# Fitting a helical minibinder to an Hpt domain

The target was an Hpt domain-containing protein from Rhodobacterales: MFDTTPDVTAFGVVPSTPLGELRSFSGACQDALLDSAGLLGGSAGLRIAHIVLDGLAQPAKPSRRTMRALDELLELLRLDHVHDPSSIEAELFAAIDPSSTCVEEICLLADQLSDLLDTYREADAVDECSGRRAAA

The starting design was a 71-residue minibinder: LEKLKNKKGRYFKRAYIAFFLVGKMELIKEIIEKGKKEEFKKAIKKLKKEADSMSYDEIEKKAEEIIEKLL

The target's site combined a nonpolar patch (L79, V82, F93, I96, V103), a loop bearing H83, D84 and P85, and an acidic helix running through E104, C107 and D111. R78 and D80 placed opposite charges beside the patch. The binder lay across this surface mainly through its second helix.

All structures and outcomes here were computed, so each verdict reflects a prediction about the interface rather than a measurement. Each candidate was made from, and compared with, the incumbent, the best design up to that point.

## 1. R10→Y + Y11→L

In the binder's second helix, R10 formed salt bridges with target D111 and D115, while Y11 lay against target R78, C107, A110 and D111 and hydrogen-bonded to S114. Introducing these substitutions was predicted to lower binding. Y10 found no steady partner, and L11 reached only target D111. Lost charge pairing, reduced packing or both probably contributed.

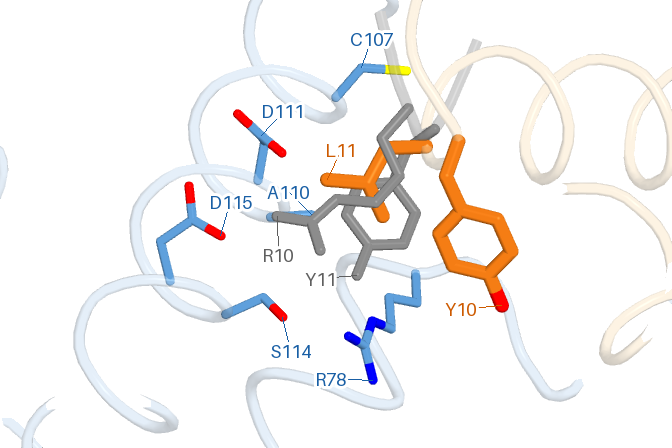
R10→Y + Y11→L, with old side chains gray, new ones orange, and target residues, including R78, D111 and D115, blue. Dashes in these pictures mark polar contacts in a single prediction; some don't hold up in repeat predictions, and the text doesn't count them.

## 2. Y11→M

Here the binder's Y11, spanning target R78, C107, A110, D111 and S114, was replaced alone. The modelled interface was likely better than the incumbent's, and M11 was carried forward. Methionine kept all those partners except S114. Its flexible chain may have fitted the surface well enough to outweigh the lost hydrogen bond.

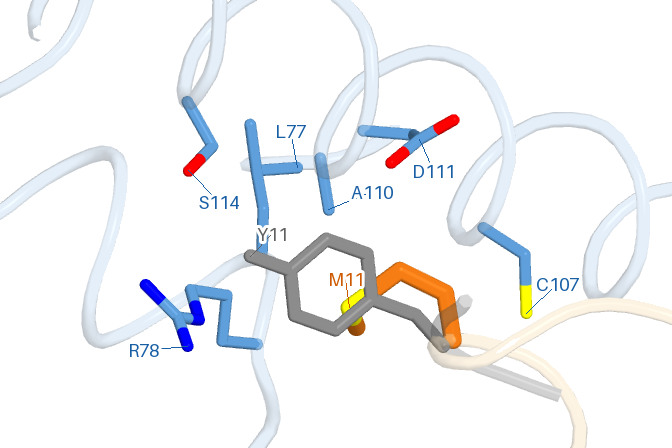
Y11→M beside target R78, C107, A110, D111 and S114.

## 3. F12→Y + I28→T + I32→V + K48→R

Binder F12 touched target E104 and C107, I28 and I32 rested on target P85, and K48, in the third helix, hydrogen-bonded to the target's L79 backbone. Carrying these substitutions, the computed complex appeared more stable, and the candidate became the incumbent.

Y12 and V32 retained their contacts, while T28 only grazed P85. R48 bonded to the backbones of target L79 and D80, plausibly through arginine's broader array of hydrogen-bond donors, although no substitution was isolated here.

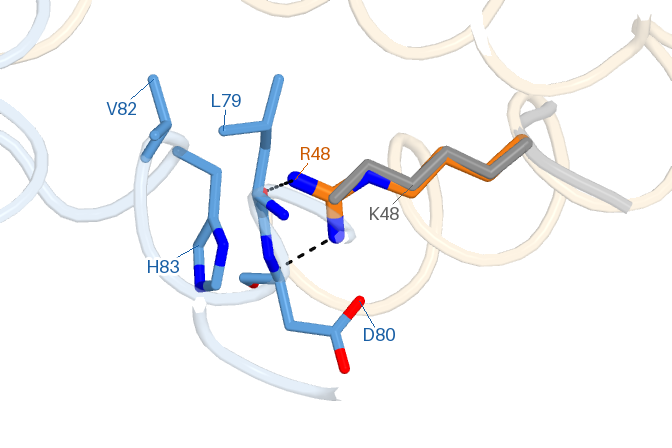
K48→R beside target L79, D80, V82 and H83.

## 4. K7→E + R10→M + M11→N + A15→S

Binder K7, in a loop, paired with target E104, and R10 with D111 and D115. M11 covered the surface around target C107, and A15 skimmed the nonpolar patch. With these substitutions, the binder's predicted affinity fell sharply. No reliable bound arrangement emerged. Removing positive charge near acids while adding polarity near nonpolar groups probably spoiled the match.

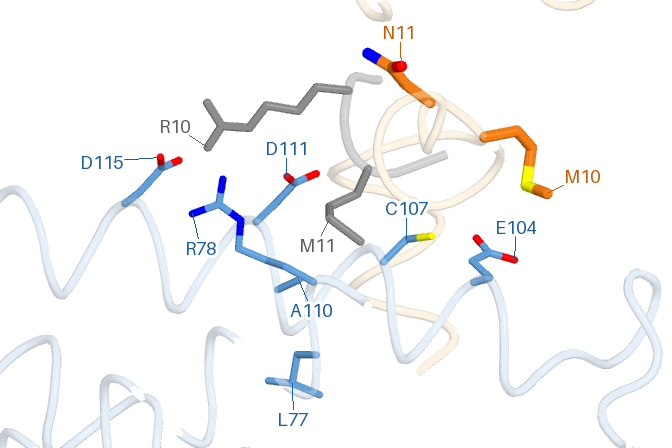
R10→M + M11→N, laid onto the earlier design's pose, near target R78, C107, D111 and D115.

## 5. L21→A + K29→R

Farther along the binder's second helix, L21 leaned on target H83 and K29 on target P85. The predicted consequence was greatly weakened binding. Both new residues kept the same partners, so the contacts did not readily explain the loss. Alanine may simply have covered too little of the histidine ring.

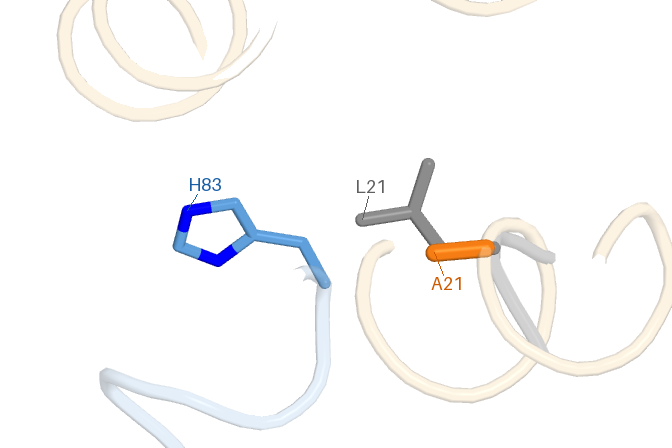
L21→A beside target H83.

## 6. R10→N + Y12→R + F19→Q + V22→L

Binder R10 and Y12 met the target's acidic helix. F19 nestled among target F93, I96, D97, P98 and V103, and V22 touched target F93 and A94. The substitutions left the binder's modelled hold far looser.

N10 and R12 had no steady contacts, and Q19 retained only P98, although L22 additionally reached target V82 and A90. Putting a polar amide in the phenyl ring's place was one plausible cause among several.

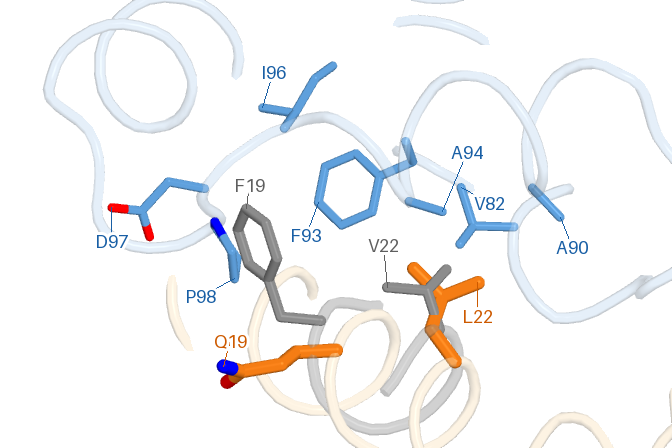
F19→Q + V22→L near target V82, A90, F93 and P98.

## 7. F40→Y

F40, in the binder's third helix, rested against target H83. Introducing tyrosine was predicted to lower binding greatly. Y40 kept that contact and added a hydrogen bond to the H83 backbone, but binder K41 lost its contact with H83, and bonds around target R78 and D80 rearranged. Accommodating the hydroxyl apparently cost more than its new bond returned.

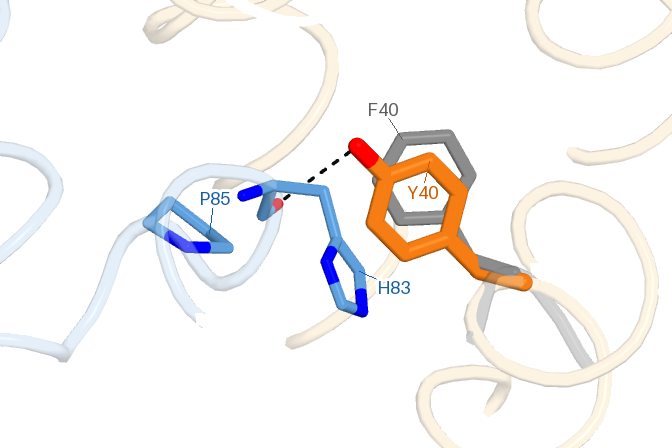
F40→Y beside target H83 and P85.

## 8. L4→G + F19→L + T28→P + K41→R

Binder L4 grazed target P98 and V103, F19 sat in the nonpolar patch, T28 brushed target P85, and K41 touched target H83. The computed interface was likely far worse than the incumbent's. The binder could not be placed with confidence. Glycine and proline may have destabilized its helices, and leucine may have underfilled the space left by F19.

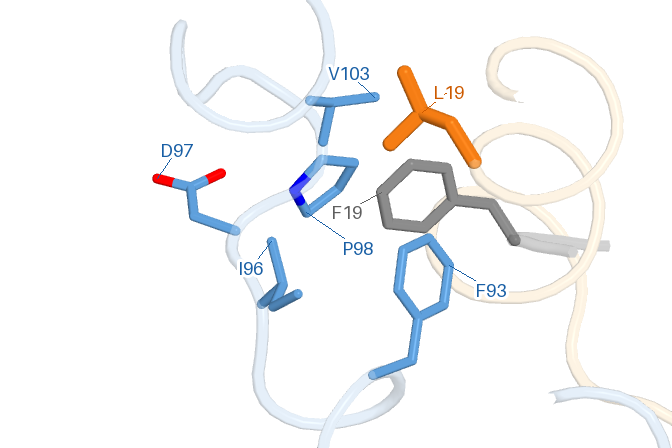
F19→L with target F93, I96, D97, P98 and V103.

## 9. R10→T + M11→L + K37→Y + F40→N

Binder R10 and M11 engaged the target's acidic helix, while K37 paired with target D84 and F40 touched H83. With these substitutions, the modelled complex appeared much less stable. T10, L11 and N40 all lacked steady partners. Y37 hydrogen-bonded to target H83 and lay against D84, which seemingly could not offset those losses.

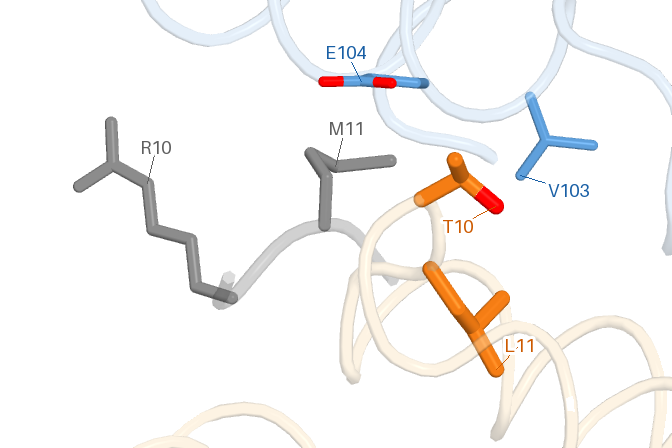
R10→T + M11→L near target V103 and E104, with the old binder laid onto the new pose.

## 10. R14→I + R48→L

Binder R14 formed a salt bridge with target D80 and bonded to the backbone of target R78, close to that residue's positive charge. R48 bonded to the target backbone at L79 and D80. With both arginines replaced, predicted affinity fell. I14 touched target L79 and L48 touched H83, but neither side chain could donate hydrogen bonds, a likely disadvantage beside D80 and the backbone carbonyls.

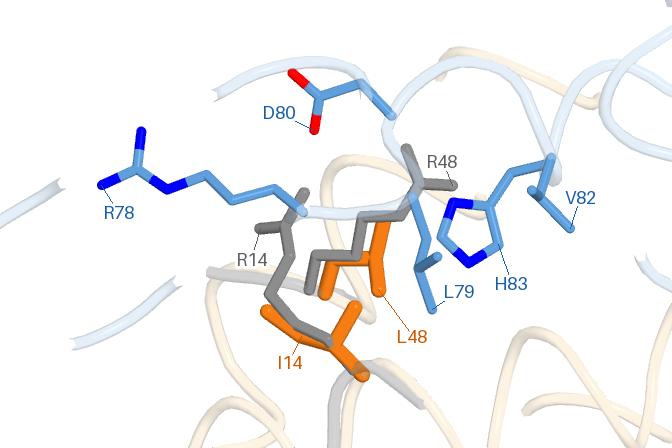
R14→I + R48→L near target R78, L79, D80 and H83.

## 11. K3→Y + R14→L

K3, in the binder's first helix, only brushed target S99, while R14 still sat by target R78 and D80. The predicted consequence was strengthened binding, and this candidate became the incumbent.

Y3 settled against S99, and L14 lightly touched target R78 and L79. Binder R48 now formed the salt bridge with D80 and bonded to the R78 backbone. It may thus have taken over the useful roles of R14, though the added packing of Y3 could also have mattered.

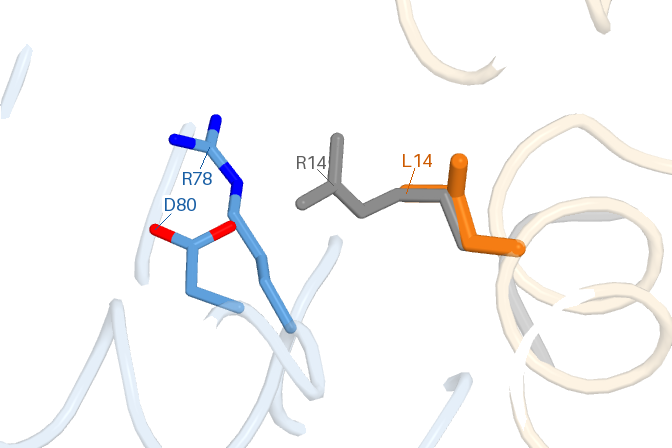
R14→L beside target R78 and D80.

## 12. R48→K

The binder's R48 held target D80 and the backbones of R78 and L79. Restoring lysine left the predicted hold on the target looser. K48 kept only the bond to L79. Because the charge was unchanged, this single substitution suggested that arginine's reach and forked tip were what suited the site.

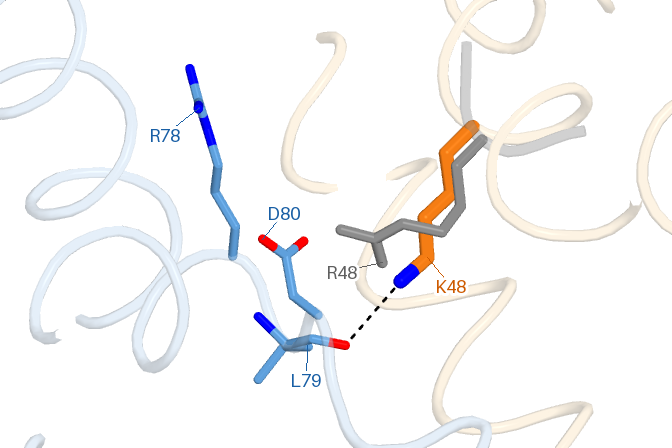
R48→K beside target R78, L79 and D80.

## 13. L4→M + K29→L + K37→E + K41→Q

Binder L4, K29 and K41 touched target P98, P85 and H83, respectively, and K37 paired with target D84. Introducing these substitutions was predicted to lower binding. L29 and Q41 kept their partners, but M4 only grazed P98, and binder F40 lost contact with H83. E37 put a negative charge beside D84, making repulsion a plausible contributor.

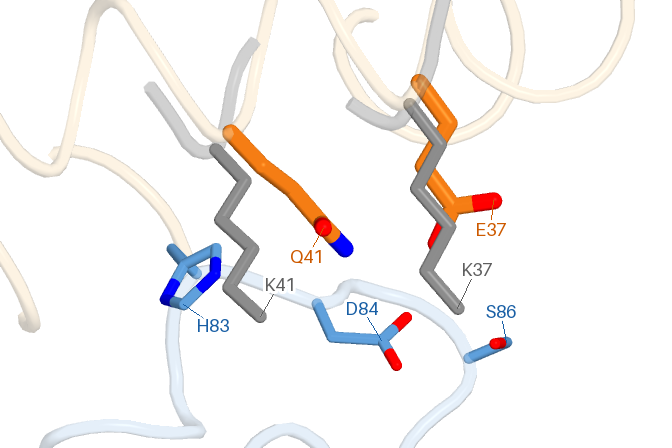
K37→E + K41→Q near target H83, D84 and S86.

## 14. A18→V + K29→G

The methyl group of binder A18 sat against target L79, V82 and F93, and K29 lay on target P85. The modelled interface was likely far worse than the incumbent's. No dependable placement was found. Branched valine may have crowded a snug space, or glycine may have loosened the second helix.

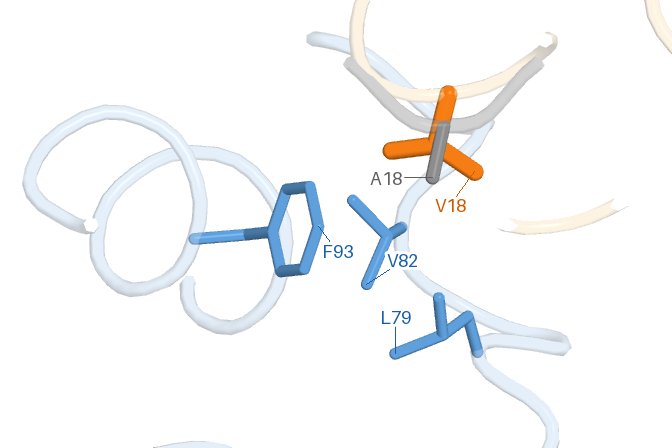
A18→V with target L79, V82 and F93.

## 15. Y3→R + L14→I

Binder Y3 rested on target S99, and L14 skimmed target R78 and L79. Carrying these substitutions, the computed complex appeared about as stable as the incumbent, which was retained. R3 still touched S99, and I14 remained marginal, suggesting some tolerance at both positions. This also pointed toward R48→L as the likelier liability in candidate 10.

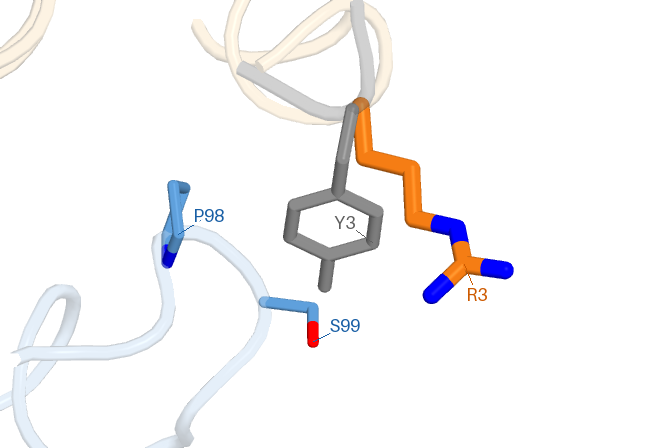
Y3→R beside target P98 and S99.

## 16. Y12→F + F19→W + L21→R + K37→R

Binder Y12 touched target E104 and C107, F19 occupied the nonpolar patch, and L21 and K37 met target H83 and D84. With these substitutions, predicted affinity fell steeply.

Each new residue kept the old partners, and the arginines added hydrogen bonds, so those contacts did not explain the result. Elsewhere, binder A18, M25 and K29 lost contact with target V82, A90 and P85, respectively, hinting that added bulk had shifted the helix.

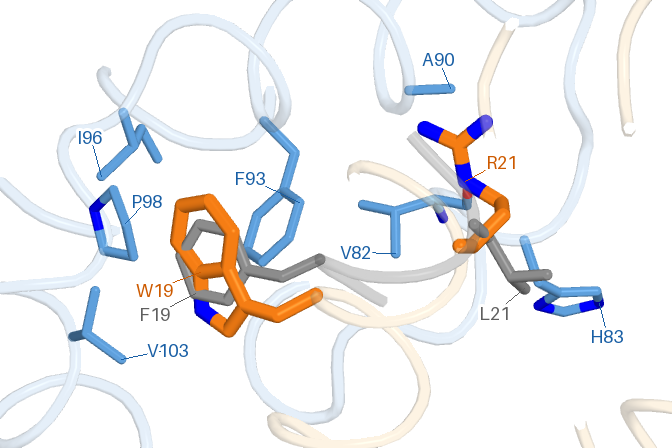
F19→W + L21→R near target V82, H83, F93 and P98.

## 17. Y3→K + M11→F

Binder Y3 lay on target S99, and M11 on target R78, C107, A110 and D111. The predicted consequence was weakened binding. K3 only brushed S99, whereas F11 kept methionine's partners and added target S114, and binder R10 regained salt bridges with D111 and D115. The rigid ring may have fitted less well, but lost packing at position 3 could equally have been responsible.

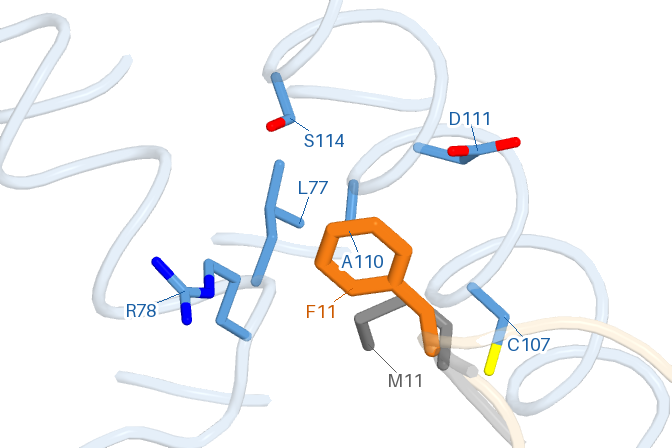
M11→F beside target R78, C107, A110, D111 and S114.

## The resulting design and the target's preferences

The best design overall was candidate 11: LEYLKNKKGRMYKLAYIAFFLVGKMELTKEIVEKGKKEEFKKAIKKLRKEADSMSYDEIEKKAEEIIEKLL

It carried K3→Y + Y11→M + F12→Y + R14→L + I28→T + I32→V + K48→R. Its interface was confidently modelled, and its predicted binding was far better than that of the starting design.

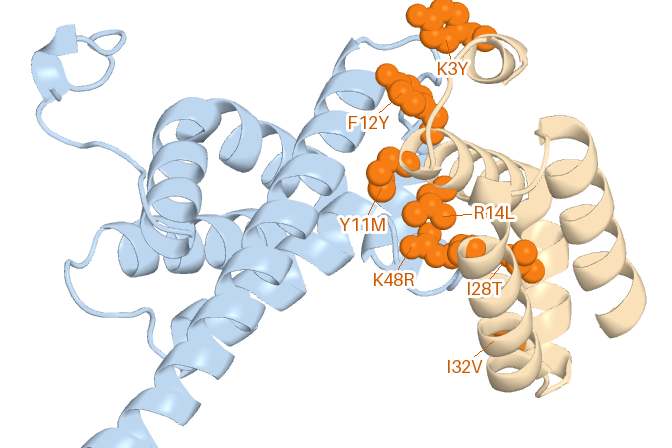
The final complex, with the target pale blue, the binder pale orange and side chains differing from the start as orange spheres.

The predictions favored a closely fitted, largely nonpolar face on the binder's second helix. Flexible M11 against target C107 and A110 had the support of a single substitution. Small A18 and aromatic F19 in the nonpolar patch, and L21 on target H83, were supported only by grouped changes. Binder positions 3 and 14 allowed some variety.

On the third helix, the predictions favored arginine over lysine at 48, facing target D80 and the neighboring backbone, and phenylalanine over tyrosine at 40, facing H83. Less certainly, they favored a positive residue at 37 beside target D84. Candidates fared poorly when they brought polarity or extra bulk to the central nonpolar contacts, acids near target acids, or glycine or proline into helices. Added hydrogen bonds and salt bridges did not by themselves ensure better predicted binding.